Scientist: The target is the anti-sigma F factor antagonist from Anaeromonas: MKFNNQKNTLFVDLNGELDHHNAQKIREKIDSHINENGYKNISLNLQGLNFMDSSGIGLIMGRYKLVNELGGTVFLTNVNPRVAKILDMSGIHKLVDVYDSEEEVLQHL

The starting nanobody, numbered sequentially rather than by an antibody scheme, is: DVQLQASGGGSVQAGGSLRLSCVASQNLSPDWKVGWYRQVPGSQRERVALISGGRITYAGSVEGRFTISRDNAKNSIYLQMNNLKPEDSAVYYCRAQLFLSYWGQGTQVTVSS

Backbone model:
């Protein structure tokens, strides 16, 4: 899991699985970076993610709620077909903003 | 899996108009981002117009001349192109995205001096 920042946005590269076994640890790492720097937005790069369950949806929604109170939003990038099915069933597109790449997010910001 | 069929391209003289159409194989709710992109051989595709979350944005080079719209009842996305210039010549692609991006096959626009 890698972190970068630009334009008041924390960029996070997620890899492997995002499920009930690791969601809390991933959340804690993301929140630690946010607490240290106060980022307005979070951008999650899902390119390396091959599995997600409802814990992953909850993680994304929780981070949306956190940054939305600060006037920001959550972006998702590089969504693959497998993860897209799970995201689509959740309706999370109504909360988060989706782009193909981090470059598109930067162009939006 | 969404399929997009683009049409309406053609040849026109500078100052002319064209209207591009893009029909989706399924209903696209307002939550989908829809847009038009264009590509000249040897260059990357560039965004021309986008509808996202009720907001419409245009490339600076086409602002005031091009208008993007959508008709959800017809599963269609349009690009009205007015006052065309030779530099607008390109293959135009429609795009629709919820989590994945889907692209039309492209329609050629050629503007002669």
């Amino acid at each position: 899991m890698k972190f970068n920042n630009q334009k008041n946005t924390l960029f996070v590269d997620l890899n492997g699985e995002l499920d009930h076994h690791n969601a809390q640890k991933i959340r804690e790492k993301i929140d630690s970076h946010i607490n240290e720097n106060g980022y307005k937005n979070i951008s999650l790069n899902l390119q390396g993610l091959n599995f997600m369950d409802s814990s992953g949806i909850g993680l994304i929604m929780g981070r949306y709620k956190l940054v939305n109170e600060l006037g920001g939003t959550v972006f998702l990038t590089n969504v693959n077909p497998r993860v897209a099915k799970i995201l689509d069933m959740s309706g999370i597109h109504k909360l988060v903003d989706v782009y193909d790449s981090e470059e598109e997010v930067l162009q939006h910001l | 899996d969404v399929q997009l069929q683009a049409s309406g391209g053609g040849s026109v003289q500078a100052g002319g108009s064209l209207r591009l159409s893009c029909v989706a194989s399924q209903n696209l709710s307002p939550d989908w981002k829809v847009g038009w992109y264009r590509q000249v051989p040897g260059s990357q595709r560039e965004r021309v117009a986008l509808i996202s979350g009720g907001r419409i944005t245009y490339a600076g080079s086409v602002e005031g001349r091009f208008t993007i719209s959508r008709d959800n009842a017809k599963n269609s996305i349009y690009l009205q192109m007015n006052n065309l210039k030779p530099e607008d010549s390109a293959v135009y692609y429609c795009r629709a995205q919820l989590f994945l991006s889907y692209w039309g096959q492209g329609t050629q626009v050629t503007v002669s001096s």

Colleague: All structures and effects on binding here are computed estimates, untested by experiment.

Scientist: What happens on changing the binder's arginine 95 to asparagine, in CDR3?

Colleague: The modelled interface deteriorates. Arg95 forms salt bridges with the target's Asp100 and Glu104, whereas asparagine makes no consistent contact. It probably lacks both the reach and the positive charge this acidic pair calls for.

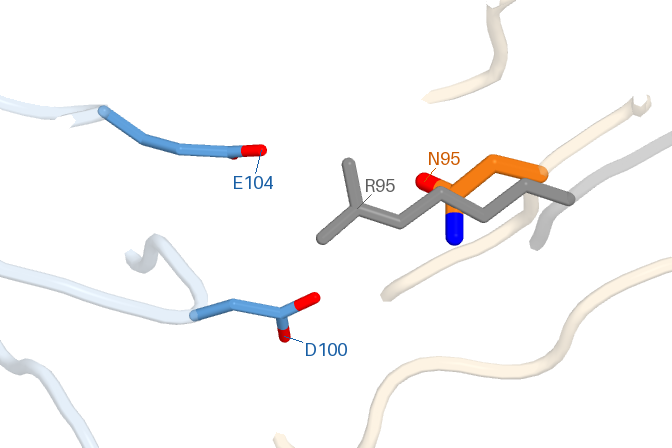
Arginine 95 to asparagine beside target Asp100 and Glu104, with the old side chain gray, the new one orange and target residues blue. Each close-up shows one of several predicted models, with close polar atoms joined by dashes; the text goes by what most predictions agree on, which may be fewer bonds.

Scientist: And lysine 33 to leucine, in CDR1?

Colleague: The modelled interface deteriorates sharply. Lys33 does three jobs along a target strand: a salt bridge with Asp97, a hydrogen bond to the Val98 backbone and packing against Tyr99. Leucine can supply neither polar interaction, which may be why this variant has no reliable placement on the target.

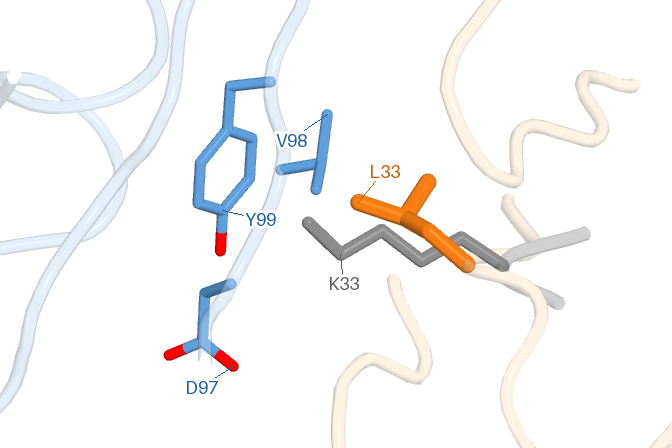
Lysine 33 to leucine, with target Asp97, Val98 and Tyr99.

Scientist: Back in CDR3, what about leucine 100 to phenylalanine?

Colleague: This improves the modelled interface and becomes the baseline. Both side chains lie against the target's Asn80, Pro81 and Ala84, where a loop meets a helix, and a broad ring may cover that surface better. Elsewhere, binder Asp31 gains contact with target Lys94 but loses its hydrogen bond to His93, while binder Phe99 loses contact with target Ile92 and Val98.

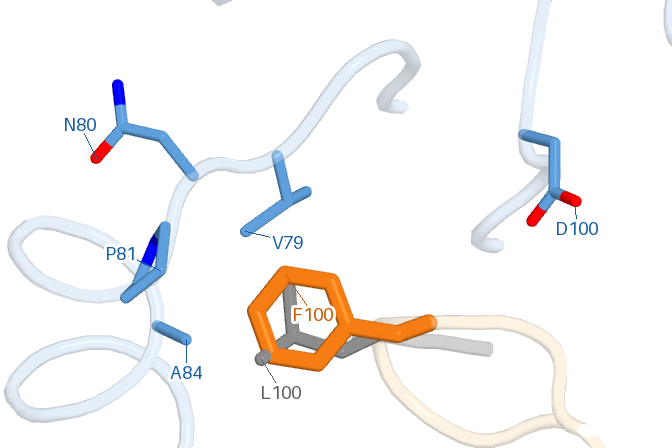
Leucine 100 to phenylalanine, with target Asn80, Pro81 and Ala84.

Scientist: How does leucine 98 to histidine fare, in the same loop?

Colleague: The modelled interface deteriorates, so leucine stays. It only grazes the target's His93 and Val98, while histidine packs against His93 and hydrogen-bonds to it. Binder Phe99 also regains target Val98, but binder Asp31 loses its packing with target His93 and Lys94. In this setting, the losses may outweigh the new bond.

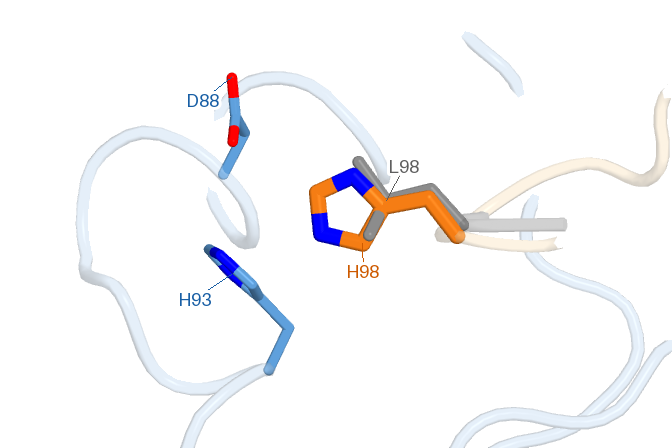
Leucine 98 to histidine, with target Asp88 and His93.

Scientist: Next door, what does phenylalanine 99 to isoleucine do?

Colleague: It causes a large deterioration of the modelled interface. The binder's Phe99 nestles among the target's Val79, Ala84, Leu87, Asp88 and His93, and with isoleucine no dependable pose emerges. A shorter, branched side chain probably cannot fill that pocket as a ring does.

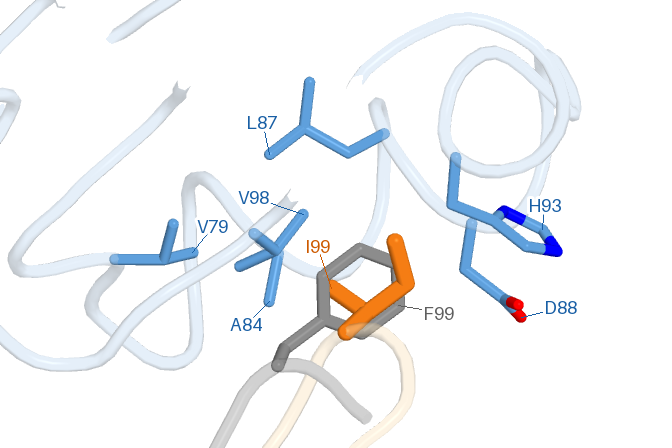
Phenylalanine 99 to isoleucine, with target Val79, Ala84, Leu87, Asp88 and His93.

Scientist: Suppose we pair aspartate 31 to leucine, in CDR1, with phenylalanine 99 to tyrosine?

Colleague: The modelled interface deteriorates badly. Tyrosine keeps the phenylalanine's contacts and adds hydrogen bonds to the target's His93 and Asp88 backbone. Leu31 retains the aspartate's contact with target Lys94 but loses His93. These contacts don't explain so large a drop, and either substitution could be responsible.

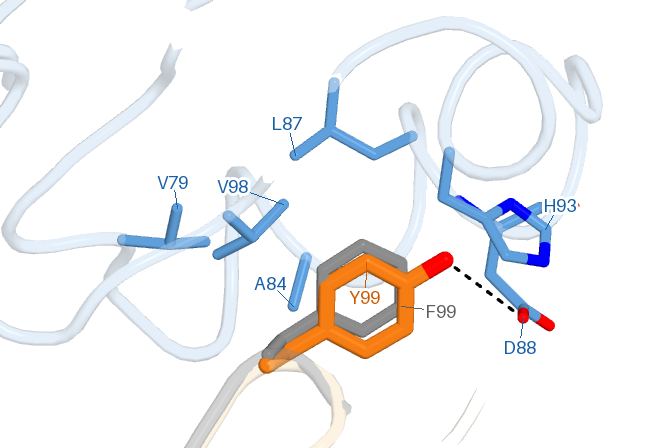
Phenylalanine 99 to tyrosine, with target Val79, Ala84, Leu87, Asp88 and His93.

Scientist: And phenylalanine 99 to leucine, alone?

Colleague: Here the modelled interface deteriorates, though less than with isoleucine. Leucine still touches the target's Ala84, Leu87 and Asp88, but not Val79 or His93. The binder's Phe100 picks up Val79, apparently without making up the loss. Being hydrophobic seems insufficient here without the size to span the pocket.

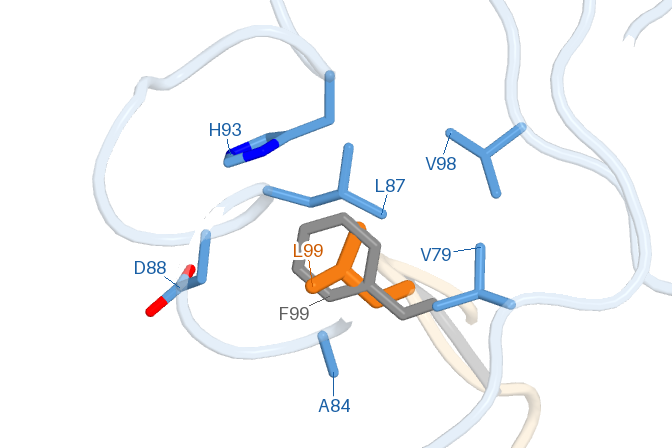
Phenylalanine 99 to leucine, with target Val79, Ala84, Leu87, Asp88 and His93.

Scientist: What comes of leucine 98 to isoleucine?

Colleague: A deterioration of the modelled interface, so the baseline stands. Isoleucine packs against the target's His93, where leucine only brushes His93 and Val98. That doesn't account for the result, although branching close to the backbone might suit this loop poorly.

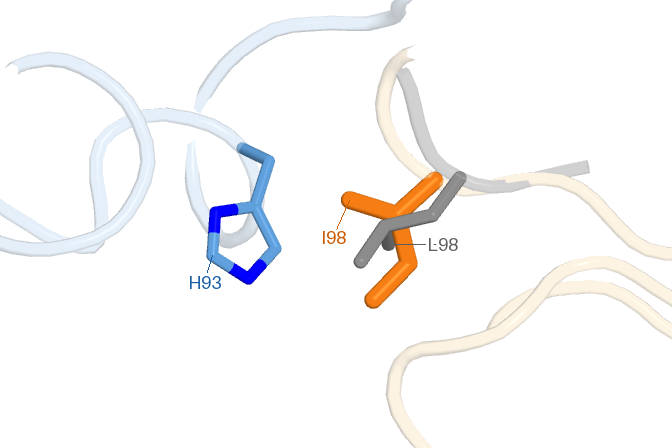
Leucine 98 to isoleucine, with target His93.

Scientist: How about aspartate 31 to serine together with glutamine 97 to leucine, in CDR3?

Colleague: The modelled interface improves, and both are carried forward. Leu97 trades glutamine's hydrogen bond to target Asp100 for packing against target Tyr99, whose ring suits a nonpolar neighbour. Ser31 makes only glancing contact with target His93 and Lys94, where aspartate packs.

Elsewhere, binder Lys33 recovers its salt bridge with target Asp97, binder Ser101 gains a backbone hydrogen bond to target Asp100, and binder Phe100 loses target Ala84. Neither substitution can take the credit alone.

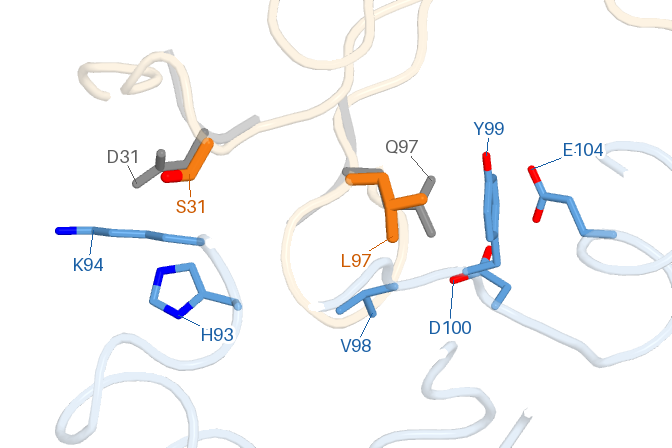
Glutamine 97 to leucine and aspartate 31 to serine, with target His93, Lys94, Tyr99 and Asp100.

Scientist: From there, what about serine 31 to asparagine with leucine 97 to tryptophan?

Colleague: The modelled interface deteriorates markedly. Asn31 sits more firmly against the target's His93 and Lys94, and Trp97 keeps target Tyr99 while adding a hydrogen bond to the Val98 backbone. Binder Phe100 regains target Ala84 too. However, binder Lys33 loses Tyr99, and binder Ser101 loses its backbone bond to target Asp100. The bulky ring may crowd its neighbours, but the two substitutions cannot be separated.

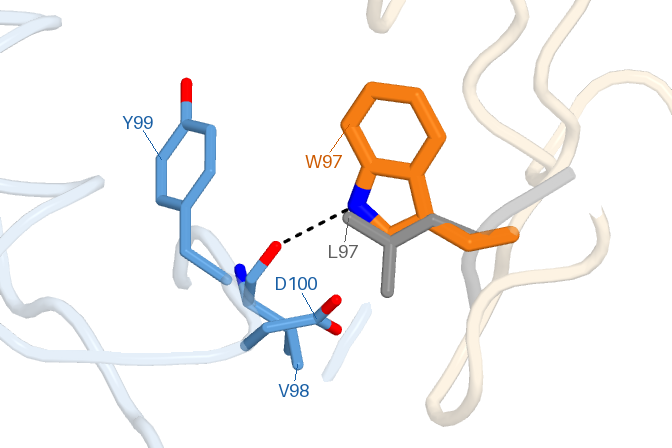
Leucine 97 to tryptophan, with target Val98, Tyr99 and Asp100.

Scientist: And leucine 97 to asparagine with phenylalanine 99 to valine?

Colleague: Again the modelled interface deteriorates steeply, with no trustworthy pose. The pair removes both the leucine against target Tyr99 and the ring in the pocket between target Val79 and His93. Valine being too small would fit the isoleucine and leucine results at position 99, though asparagine may contribute.

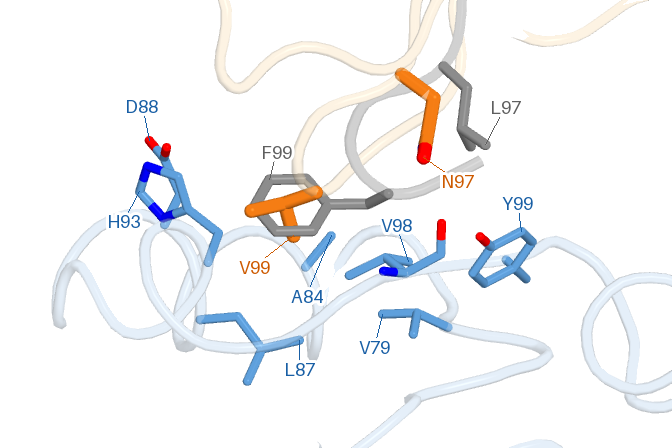
Phenylalanine 99 to valine and leucine 97 to asparagine, with target Val79, Leu87, His93 and Tyr99.

Scientist: What does phenylalanine 99 to tryptophan give?

Colleague: An improvement in the modelled interface, and a new baseline. Tryptophan keeps the phenylalanine's contacts, extends to the target's Ile92 and Val98, and hydrogen-bonds to Asp88. Its larger ring system probably fills the pocket more fully while offering an NH to the acidic side chain. Binder Leu97 loses its packing with target Tyr99, yet the gain holds.

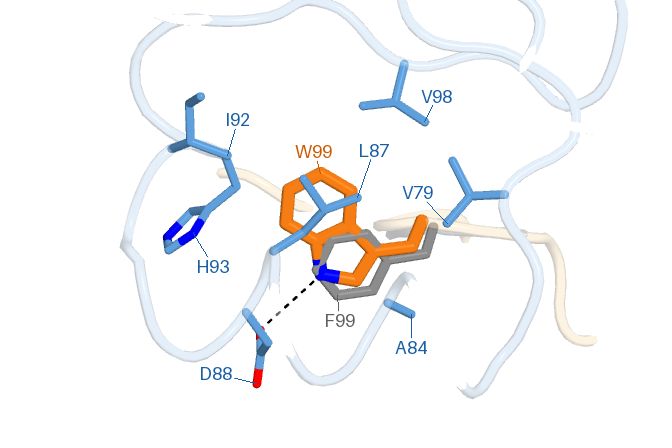
Phenylalanine 99 to tryptophan, with target Val79, Leu87, Asp88, Ile92, His93 and Val98.

Scientist: What does leucine 98 to histidine do on this baseline?

Colleague: This time the modelled interface improves, and histidine is kept. Leucine here packs against the target's His93; histidine preserves that contact and adds a hydrogen bond to it through the binder's backbone. The binder now carries Ser31, Leu97 and Trp99, so there is no Asp31 packing to lose, and the loop may sit differently. The same substitution can help or hurt depending on its neighbours.

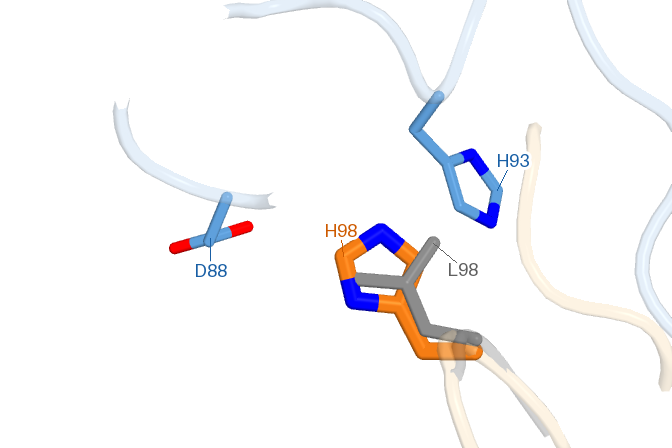
Leucine 98 to histidine, with target Asp88 and His93.

Scientist: And leucine 97 to arginine?

Colleague: The modelled interface deteriorates severely. Leu97 now rests against the target's Val98, whereas arginine lies against Tyr99 and forms a salt bridge with Glu104. Meanwhile, binder Lys33 loses its bond to the Val98 backbone and its packing with Tyr99, and binder His98 loses its backbone bond to target His93. One new salt bridge seems poor compensation for disturbing those anchors.

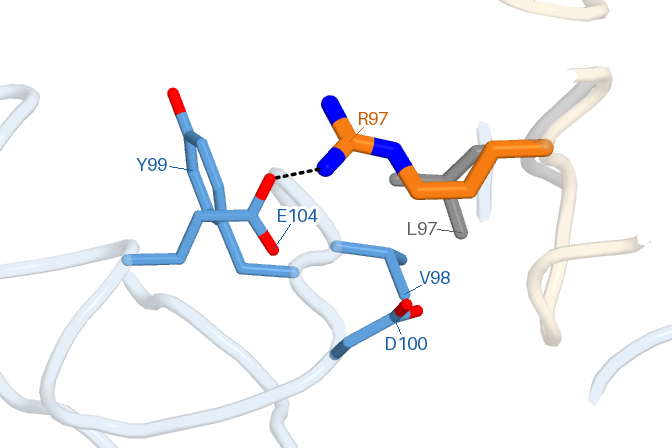
Leucine 97 to arginine, with target Val98, Tyr99 and Glu104.

Scientist: What about serine 52 to tyrosine, in CDR2, with phenylalanine 100 to alanine?

Colleague: The modelled interface deteriorates heavily. Ser52 hardly reaches the target's Tyr99, while tyrosine packs against target Asp97 and hydrogen-bonds to it. Ala100, however, gives up target Asn80, Pro81 and Ala84 and merely skims Asp100. Binder His98 also swaps its backbone bond to target His93 for a bond to Asp88. Losing the ring is a plausible cause, but tyrosine's own effect is unknown.

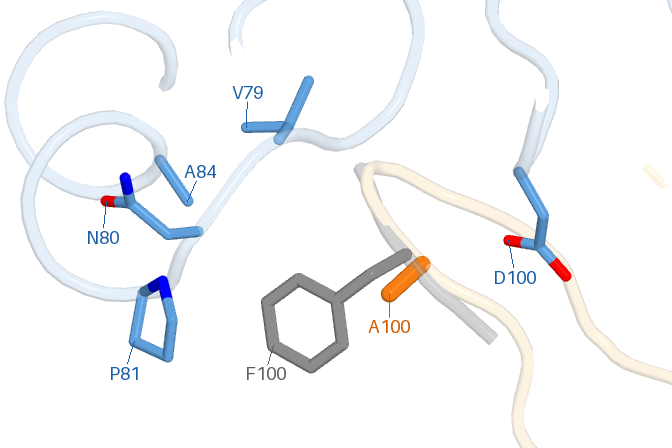
Phenylalanine 100 to alanine, with target Asn80, Pro81, Ala84 and Asp100.

Scientist: And tryptophan 99 to aspartate with phenylalanine 100 to tyrosine?

Colleague: The modelled interface deteriorates drastically, and the binder cannot be placed with confidence. Aspartate would put a small, negative side chain into a largely hydrophobic pocket, beside the target's own Asp88. That seems the likelier problem, although tyrosine's added hydroxyl near target Asn80 and Pro81 is not assessed separately.

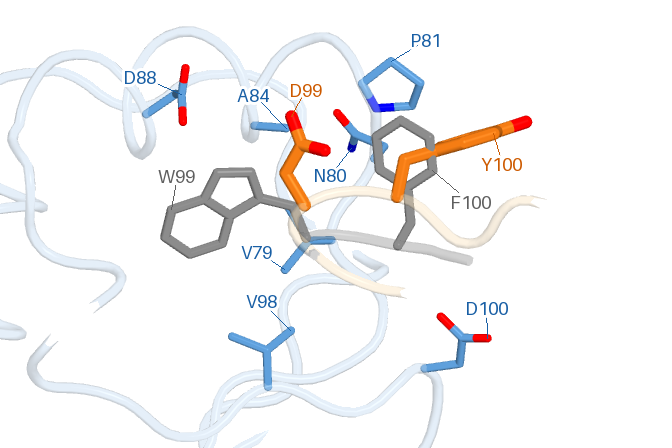
Tryptophan 99 to aspartate and phenylalanine 100 to tyrosine, laid onto the earlier design's pose, with target Val79, Asn80, Pro81, Ala84 and Asp88.

Scientist: Which design comes out best overall?

Colleague: The one carrying Ser31, Leu97, His98, Trp99 and Phe100. Its modelled interface is confidently predicted and greatly improved over the start. Its sequence is: DVQLQASGGGSVQAGGSLRLSCVASQNLSPSWKVGWYRQVPGSQRERVALISGGRITYAGSVEGRFTISRDNAKNSIYLQMNNLKPEDSAVYYCRALHWFSYWGQGTQVTVSS

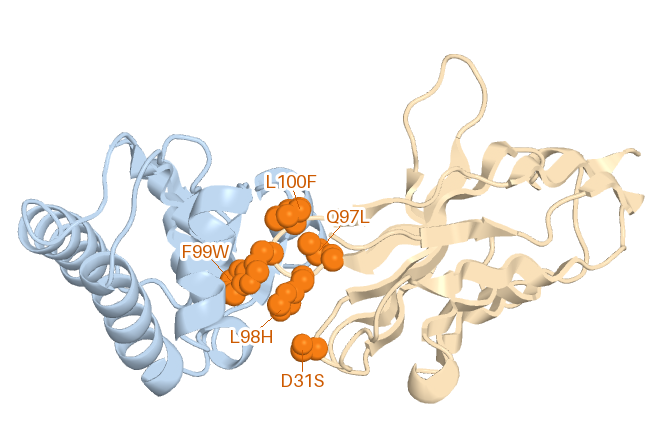
The final complex, with the target pale blue, the binder pale orange and side chains that differ from the start as orange spheres.

Scientist: So what does this target want from a binder?

Colleague: The predictions favor two aromatic side chains in CDR3, supported by positive charges. Tryptophan at binder position 99 fills the pocket lined by target Val79, Ala84, Leu87, Ile92, His93, Val96 and Val98, and hydrogen-bonds to Asp88. Phenylalanine at 100 covers target Asn80, Pro81 and Ala84. Binder Lys33 pairs with target Asp97 and holds the adjoining strand, while binder Arg95 pairs with target Asp100 and Glu104. Binder Ser101 adds hydrogen bonds to that same aspartate.

Around this core, they favor leucine at binder position 97 and serine at 31, which are only assessed as a pair, and histidine at 98 once those and Trp99 are present. They argue against smaller aliphatic side chains at 99, uncharged replacements at 33 or 95, arginine at 97 and isoleucine at 98. Less certainly, they disfavor aspartate at 99, alanine at 100 and tryptophan at 97. A new hydrogen bond or salt bridge is no guarantee of better predicted binding, especially when it costs existing contacts.